User: The target is a DUF3060 domain-containing protein from Mycobacteriaceae.

Target sequence: MPPGSTFSVSGTHKQVAVYCDECSVNVSGVSNTVEILGNCDTLTVSGVENAVTVDTAVKIGVSGFDNRVTYHSGEPDVSKSGNNNTVQQG

Starting binder: NSDDEVAKILFGGLENAAEILLSKLETALKNKASDDEVLRIMQSLVGHAAVAQNAVKKSGNKKIIEEFQKFLERLKQRMKAIFFANQ

Computed backbone of the complex, before any changes:
Amino acid sequence: MPPGSTFSVSGTHKQVAVYCDECSVNVSGVSNTVEILGNCDTLTVSGVENAVTVDTAVKIGVSGFDNRVTYHSGEPDVSKSGNNNTVQQG
Amino acid sequence: NSDDEVAKILFGGLENAAEILLSKLETALKNKASDDEVLRIMQSLVGHAAVAQNAVKKSGNKKIIEEFQKFLERLKQRMKAIFFANQ
């Protein structure tokens, strides 16, 4: 994907994999599974029961209910709001 | 006390916003609105919930906290129902 691209997911039960080179990814919806390969600039999750993985990210924002975000390495700037959301290194 | 008052005001703000934004969400999904439009509606709704939750938690008032938790669970179920009905 070109650097600086933006990718958005909304819906239910989607399974998406995307390559990211300084891209922005937005996830909204319910029970989506999103795998982000590479170095994301900004990851925004706003929804219910979404599962998102990313290799690295500069910023991770999670708002919603029961969302789970895992980053594999790096030191992202993490913000969480809502209820029962998790952002962890894994 | 003032923490209880702030919690009640922001809880009420969320209740009002939820009625408006859940209706907008349902309309957007029925009309197959863009992912960005759905994202903005979702972010607004969750933002109201987050602000209210912080105030409710700060209040330390067990009755307000219990009522808020029940509302959040109902709100979550309403959001899920809207998405599943328009899948």
């Amino acid at each position: 994907m070109p650097p600086g691209s933006t990718f958005s997911v909304s819906g239910t039960h989607k399974q998406v994999a995307v390559y990211c080179d300084e891209c922005s990814v937005n996830v909204s919806g319910v029970s989506n599974t999103v795998e982000i390969l590479g170095n994301c600039d900004t990851l925004t999750v706003s929804g219910v029961e979404n599962a998102v993985t990313v290799d690295t990210a500069v910023k991770i924002g999670v708002s919603g209910f029961d969302n789970r975000v895992t980053y594999h390495s790096g030191e992202p700037d993490v913000s969480k709001s809502g209820n029962n959301n998790t952002v962890q290194q894994g | 006390n003032s923490d209880d008052e702030v919690a009640k005001i922001l809880f009420g703000g969320l209740e009002n916003a939820a009625e408006i934004l859940l209706s907008k969400l349902e309309t957007a999904l029925k009309n197959k609105a863009s992912d960005d439009e759905v994202l903005r509606i979702m972010q607004s709704l969750v933002g109201h919930a987050a602000v209210a939750q912080n105030a409710v938690k700060k209040s330390g008032n067990k009755k307000i906290i219990e009522e808020f938790q029940k509302f959040l669970e109902r709100l979550k179920q309403r959001m899920k129902a809207i998405f599943f009905a328009n899948q």

Expert: Every structure and binding outcome here comes from computation rather than experiment.

User: Should I expect histidine in place of the binder's Gln53 to leave binding intact, or change it?

Expert: Leave it intact, by prediction. Gln53, on helix 2, hydrogen-bonds to target Asn83, which histidine only grazes, so that bond seems dispensable here. The starting binder remains the reference, the best design so far.

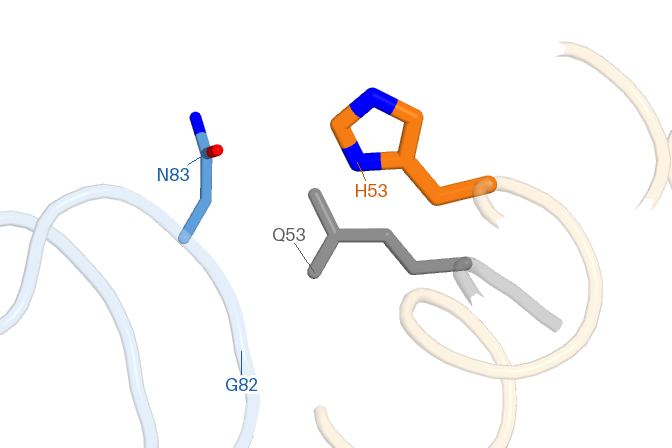
Histidine (orange) in place of Gln53 (gray), with target Gly82 and Asn83 in blue. Only one of the repeated predictions is pictured each time, with dashes for its possible hydrogen bonds; the discussion ignores those that don't recur across predictions.

User: Does glutamate in place of Asp36 make this a better binder?

Expert: No, predicted binding is no different. Either acid hydrogen-bonds from helix 2 to Ser8 on a target strand, so the extra length apparently adds nothing. Asp36 stays.

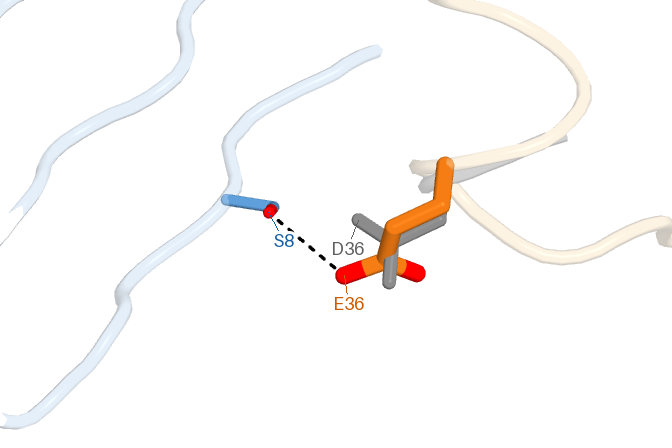
Glutamate in place of Asp36, with target Ser8.

User: Compared with the reference, does aspartate in place of Leu39 improve binding?

Expert: Yes, predicted binding improves greatly. Leu39, on helix 2, rests against target Asn26 and Ser28. Aspartate keeps the Asn26 contact and hydrogen-bonds to Ser28, probably suiting this polar patch better than a hydrocarbon does. Nearby, binder Asp35 gains a salt bridge to target Lys14. This variant becomes the reference.

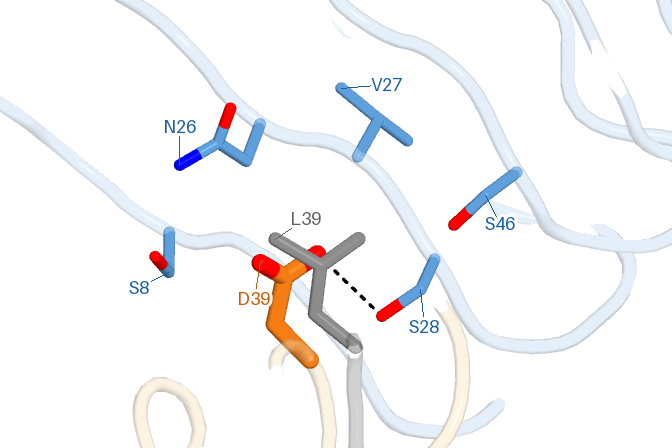
Aspartate in place of Leu39, with target Ser8, Asn26 and Ser28.

User: Should I expect arginine in place of Gln53 to change binding?

Expert: Yes, for the worse, by prediction. In this reference, Gln53 lies against target Gly82 and hydrogen-bonds to its backbone. Arginine only brushes that loop, and binder Gln69 loses its bond to target Asn83. The longer side chain may fit poorly here, and Gln53 stays.

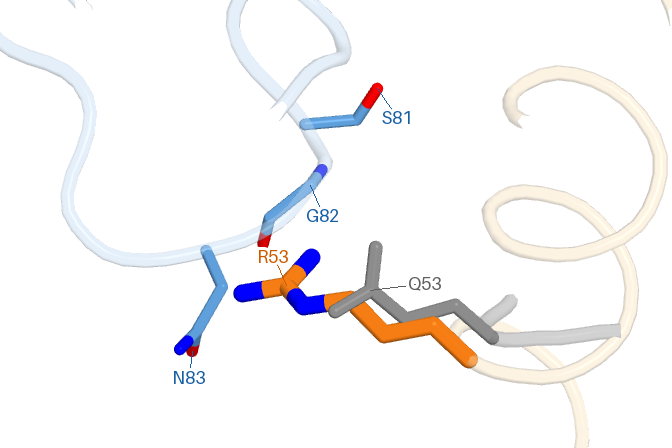
Arginine in place of Gln53, with target Ser81, Gly82 and Asn83.

User: Do glutamine in place of Asp35 and leucines in place of Val38 and Gln53 make a better binder?

Expert: No, a far worse one, as modelled. Position 35 loses its salt bridge to target Lys14, though glutamine hydrogen-bonds to target Ser10 and Ser28. Leu38 scarcely reaches target Ser10, where valine sits snugly. Leu53 trades the bond to target Gly82 for contact with Asn83. Lost polar pairings may explain the drop, but no single replacement can be blamed. None is kept.

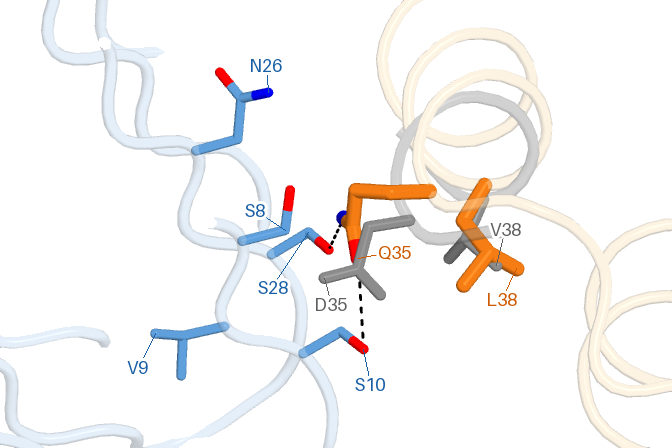
Glutamine in place of Asp35 and leucine in place of Val38, with target Ser8, Ser10 and Ser28, the old binder overlaid on the new pose.

User: Against the reference, does phenylalanine in place of binder Val46 improve binding?

Expert: Yes, predicted binding improves. Valine, on helix 2, touches target Ser46 and Ser63. The ring keeps both and extends to target Gly64 and Phe65, plausibly burying more surface. Binder Asp39 also gains hydrogen bonds to the backbone of target Val9 and Ser28. This variant is the new reference.

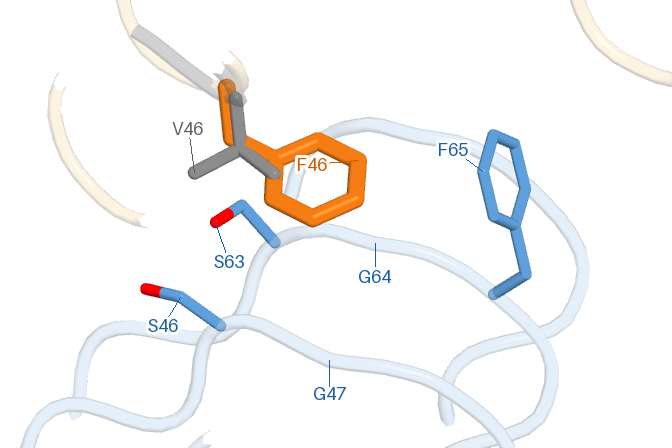
Phenylalanine in place of Val46, with target Ser46, Ser63, Gly64 and Phe65.

User: Should glutamate in place of Gln69 leave binding intact, or change it?

Expert: Leave it intact, the predictions say. Both side chains hydrogen-bond from helix 3 to target Asn83, whose amide can donate to either. Binder Gln53 gains a bond there too, without evident benefit. Gln69 stays.

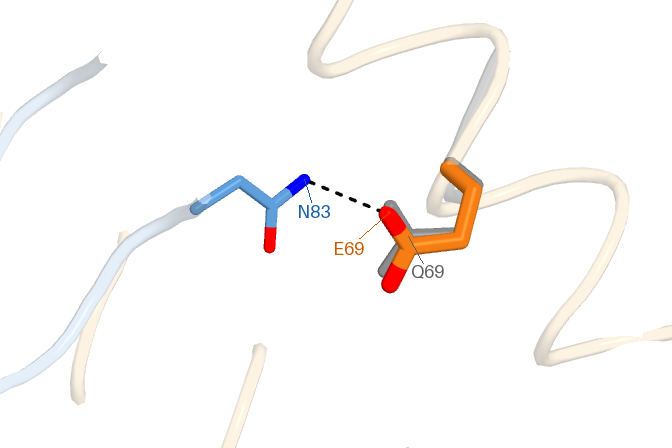
Glutamate in place of Gln69, with target Asn83.

User: Do glutamine in place of Leu72, isoleucine in place of Met79 and tyrosine in place of Phe84 make a better binder?

Expert: Yes, they are predicted to. All sit on helix 3. Gln72 keeps leucine's contact with target Phe65 and adds a hydrogen bond to Asn83, while binder Gln69 loses its own. Position 79 shifts from target Phe65 to Val48, and binder Leu75 now meets Phe65. Tyr84 retains the ring's contacts with target Thr12 and Val30, and also touches and hydrogen-bonds to His13. Adding polar bonds while preserving packing may be what helps, though the credit cannot be divided. All three enter the reference.

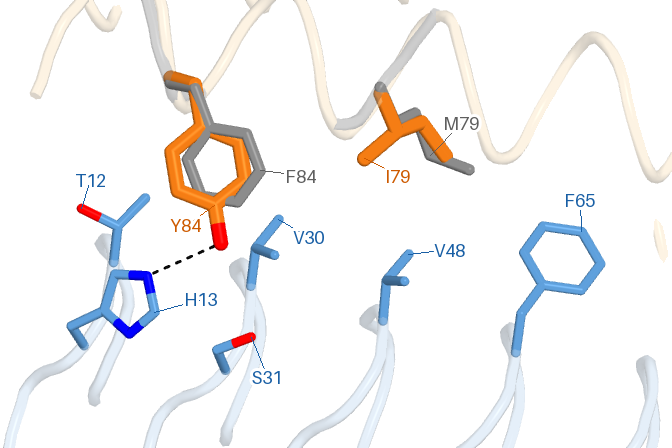
Tyrosine in place of Phe84 and isoleucine in place of Met79, with target Thr12, His13, Val30, Val48 and Phe65.

User: Does a variant with lysine in place of Asp36, arginine in place of Ala50 and valine in place of Ile79 improve on the reference?

Expert: No, predicted binding is on a par. Lys36 loses the hydrogen bond to target Ser8, and the shorter Val79 hardly reaches target Val48. Arg50 leans on target Ser81, which alanine only skims. These effects may be small or may cancel. The reference stands.

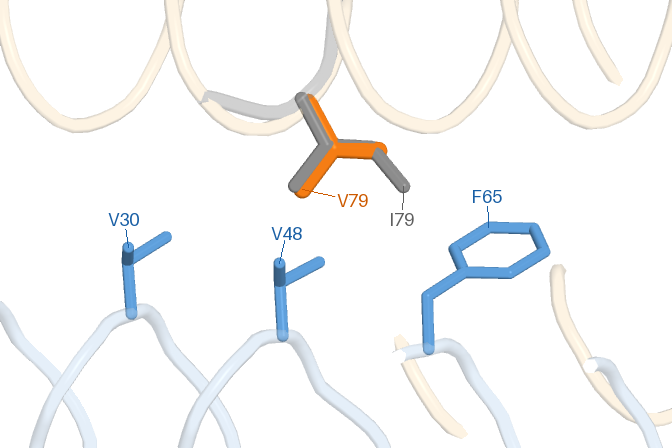
Valine in place of Ile79, with target Val30, Val48 and Phe65.

User: Should I expect arginine in place of Lys76 to change binding?

Expert: No, computed binding holds steady. Lys76, on helix 3, lies across target Val48 and Phe65 and forms a salt bridge with Asp66. Arginine adds a bridge to target Glu49 but gives up Val48, perhaps an even trade. Lys76 stays.

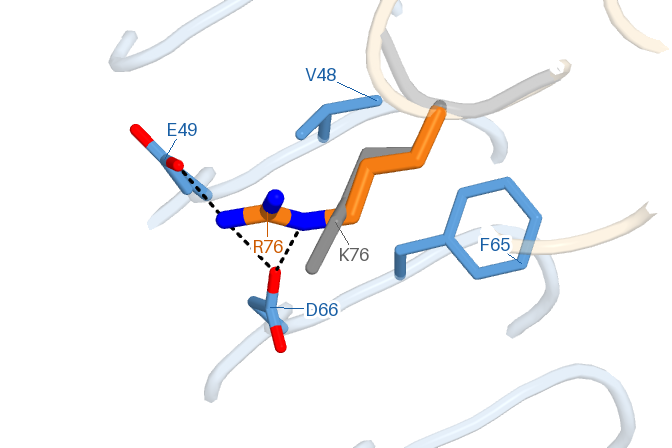
Arginine in place of Lys76, with target Val48, Glu49, Phe65 and Asp66.

User: Does tyrosine in place of Phe46 make this a better binder?

Expert: No, a worse one, by prediction. Both rings contact target Ser46, Ser63, Gly64 and Phe65, so the contacts don't explain the decline. One possibility is the cost of burying a hydroxyl without a partner. Phe46 stays.

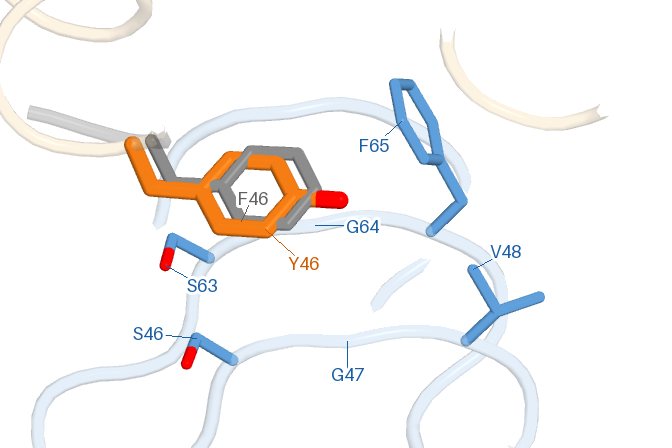
Tyrosine in place of Phe46, with target Ser46, Ser63, Gly64 and Phe65.

User: Compared with the reference, do isoleucine in place of Asp35, asparagine in place of Asp39 and threonine in place of Lys80 improve binding?

Expert: No, modelled binding is on a par. Ile35 and Thr80 forfeit the salt bridges to target Lys14 and Glu49, respectively, while Asn39 still hydrogen-bonds to target Ser28 and nearby backbone. Neither bridge looks essential, which cautions against blaming the earlier drop with Gln35 on lost charge alone. The reference is unchanged.

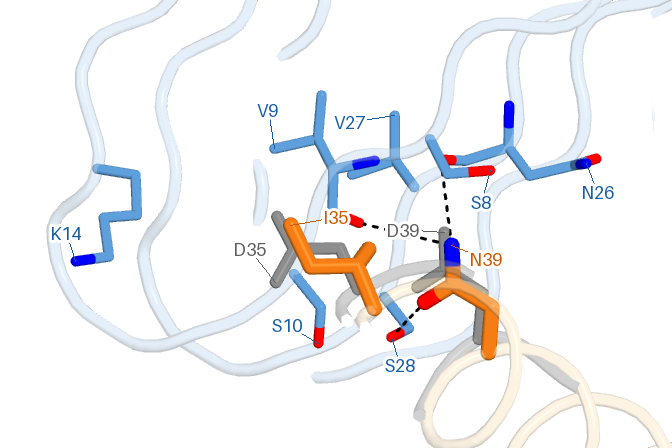
Asparagine in place of Asp39 and isoleucine in place of Asp35, with target Val9, Lys14, Asn26 and Ser28.

User: Should glutamate in place of Gln72 leave binding intact, or change it?

Expert: It is predicted to stay intact. The similarly shaped glutamate keeps both the contact with target Phe65 and the hydrogen bond to Asn83, so charge seems unimportant here. Gln72 stays.

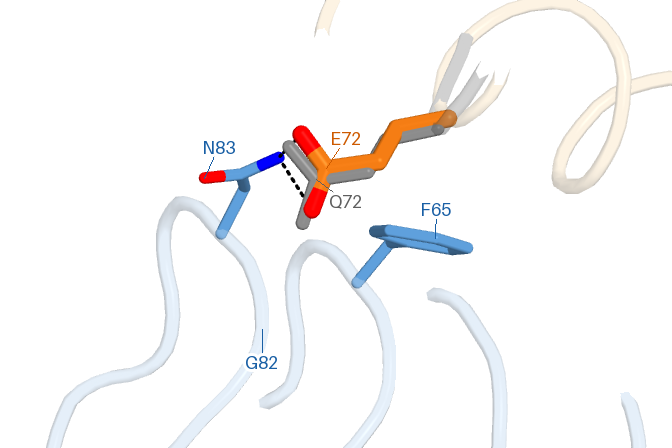
Glutamate in place of Gln72, with target Phe65, Gly82 and Asn83.

User: Does serine in place of Asp39 make a better binder?

Expert: No, it's no different in the predictions. Serine drops aspartate's backbone bonds and its contact with target Asn26, but still hydrogen-bonds to target Ser28. Aspartate, asparagine and serine all make that bond and leucine does not, suggesting that it matters more than charge. Asp39 stays.

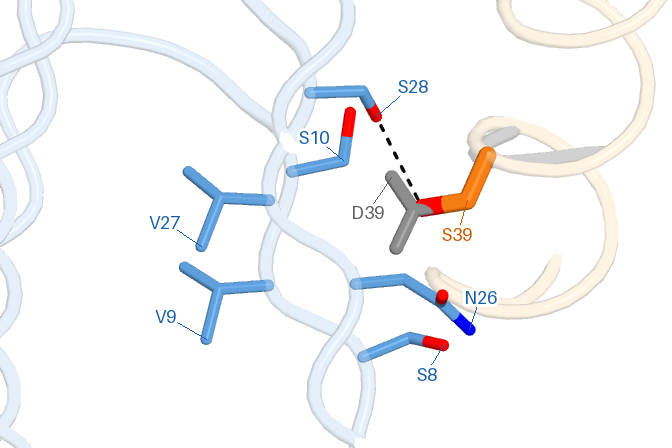
Serine in place of Asp39, with target Val9, Asn26 and Ser28.

User: Against the reference, does phenylalanine in place of Leu75 improve binding?

Expert: No, expected binding is about level. Either residue meets target Phe65 from helix 3. The larger ring finds no new partner, and binder Ile79 loses contact with target Val48. Leu75 stays.

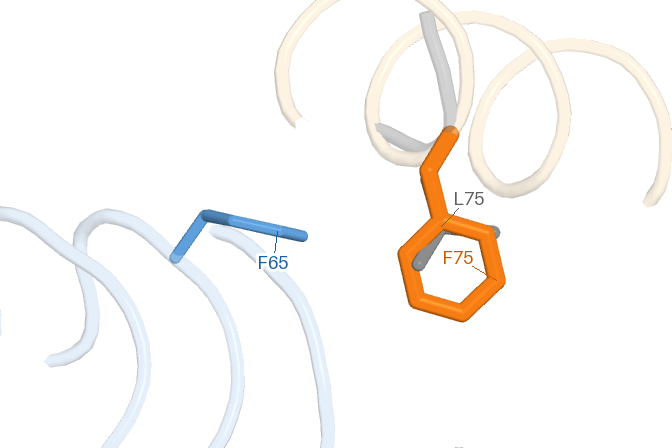
Phenylalanine in place of Leu75, with target Phe65.

User: Should I expect glutamate in place of Ala50 to change binding?

Expert: No, predicted binding is much the same. Glutamate reaches from helix 2 to rest on target Ser81, which alanine hardly touches. As with arginine here, the added contact seems to count for little. Ala50 stays.

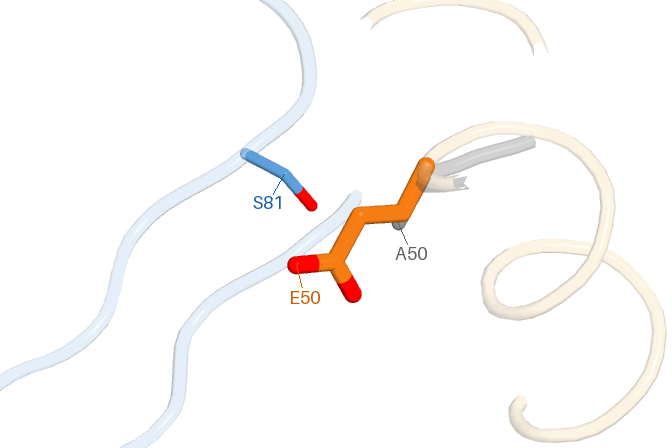
Glutamate in place of Ala50, with target Ser81.

User: Which design is best overall?

Expert: The current reference, predicted to bind far better than the start. It carries the replacements Asp39, Phe46, Gln72, Ile79 and Tyr84.

Its sequence: NSDDEVAKILFGGLENAAEILLSKLETALKNKASDDEVDRIMQSLFGHAAVAQNAVKKSGNKKIIEEFQKFQERLKQRIKAIFYANQ

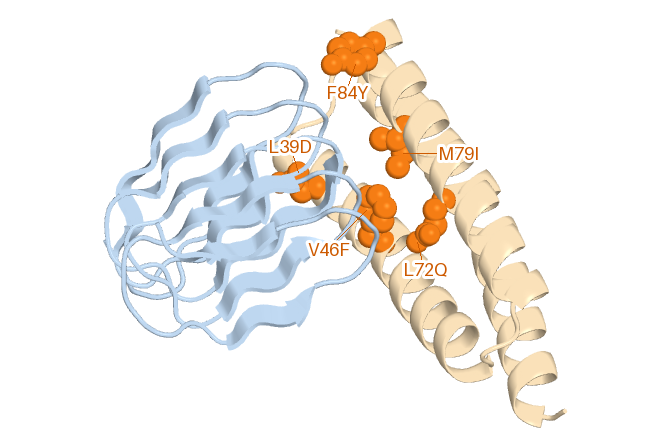
The whole complex, with the target pale blue, the binder pale orange and side chains that differ from the start as orange spheres.

User: What does this target want from a binder?

Expert: On helix 2, the predictions favor a small polar side chain at position 39 that hydrogen-bonds to target Ser28, and phenylalanine at 46 reaching target Gly64 and Phe65. Glutamine at 53 suits the loop around target Gly82.

On helix 3, they favor Gln72, Ile79 and Tyr84 as a set, combining packing against target Phe65, Val48 and Val30 with hydrogen bonds to target Asn83 and His13. Binder Phe83 covers the target loops around Thr12 and Val30, though no variant tests it. Extra salt bridging from binder position 76 and extra bulk at 50 or 75 bring no predicted gain.

The predictions argue against leucine at binder position 39, valine or tyrosine at 46, arginine at 53, and the combination of Gln35, Leu38 and Leu53.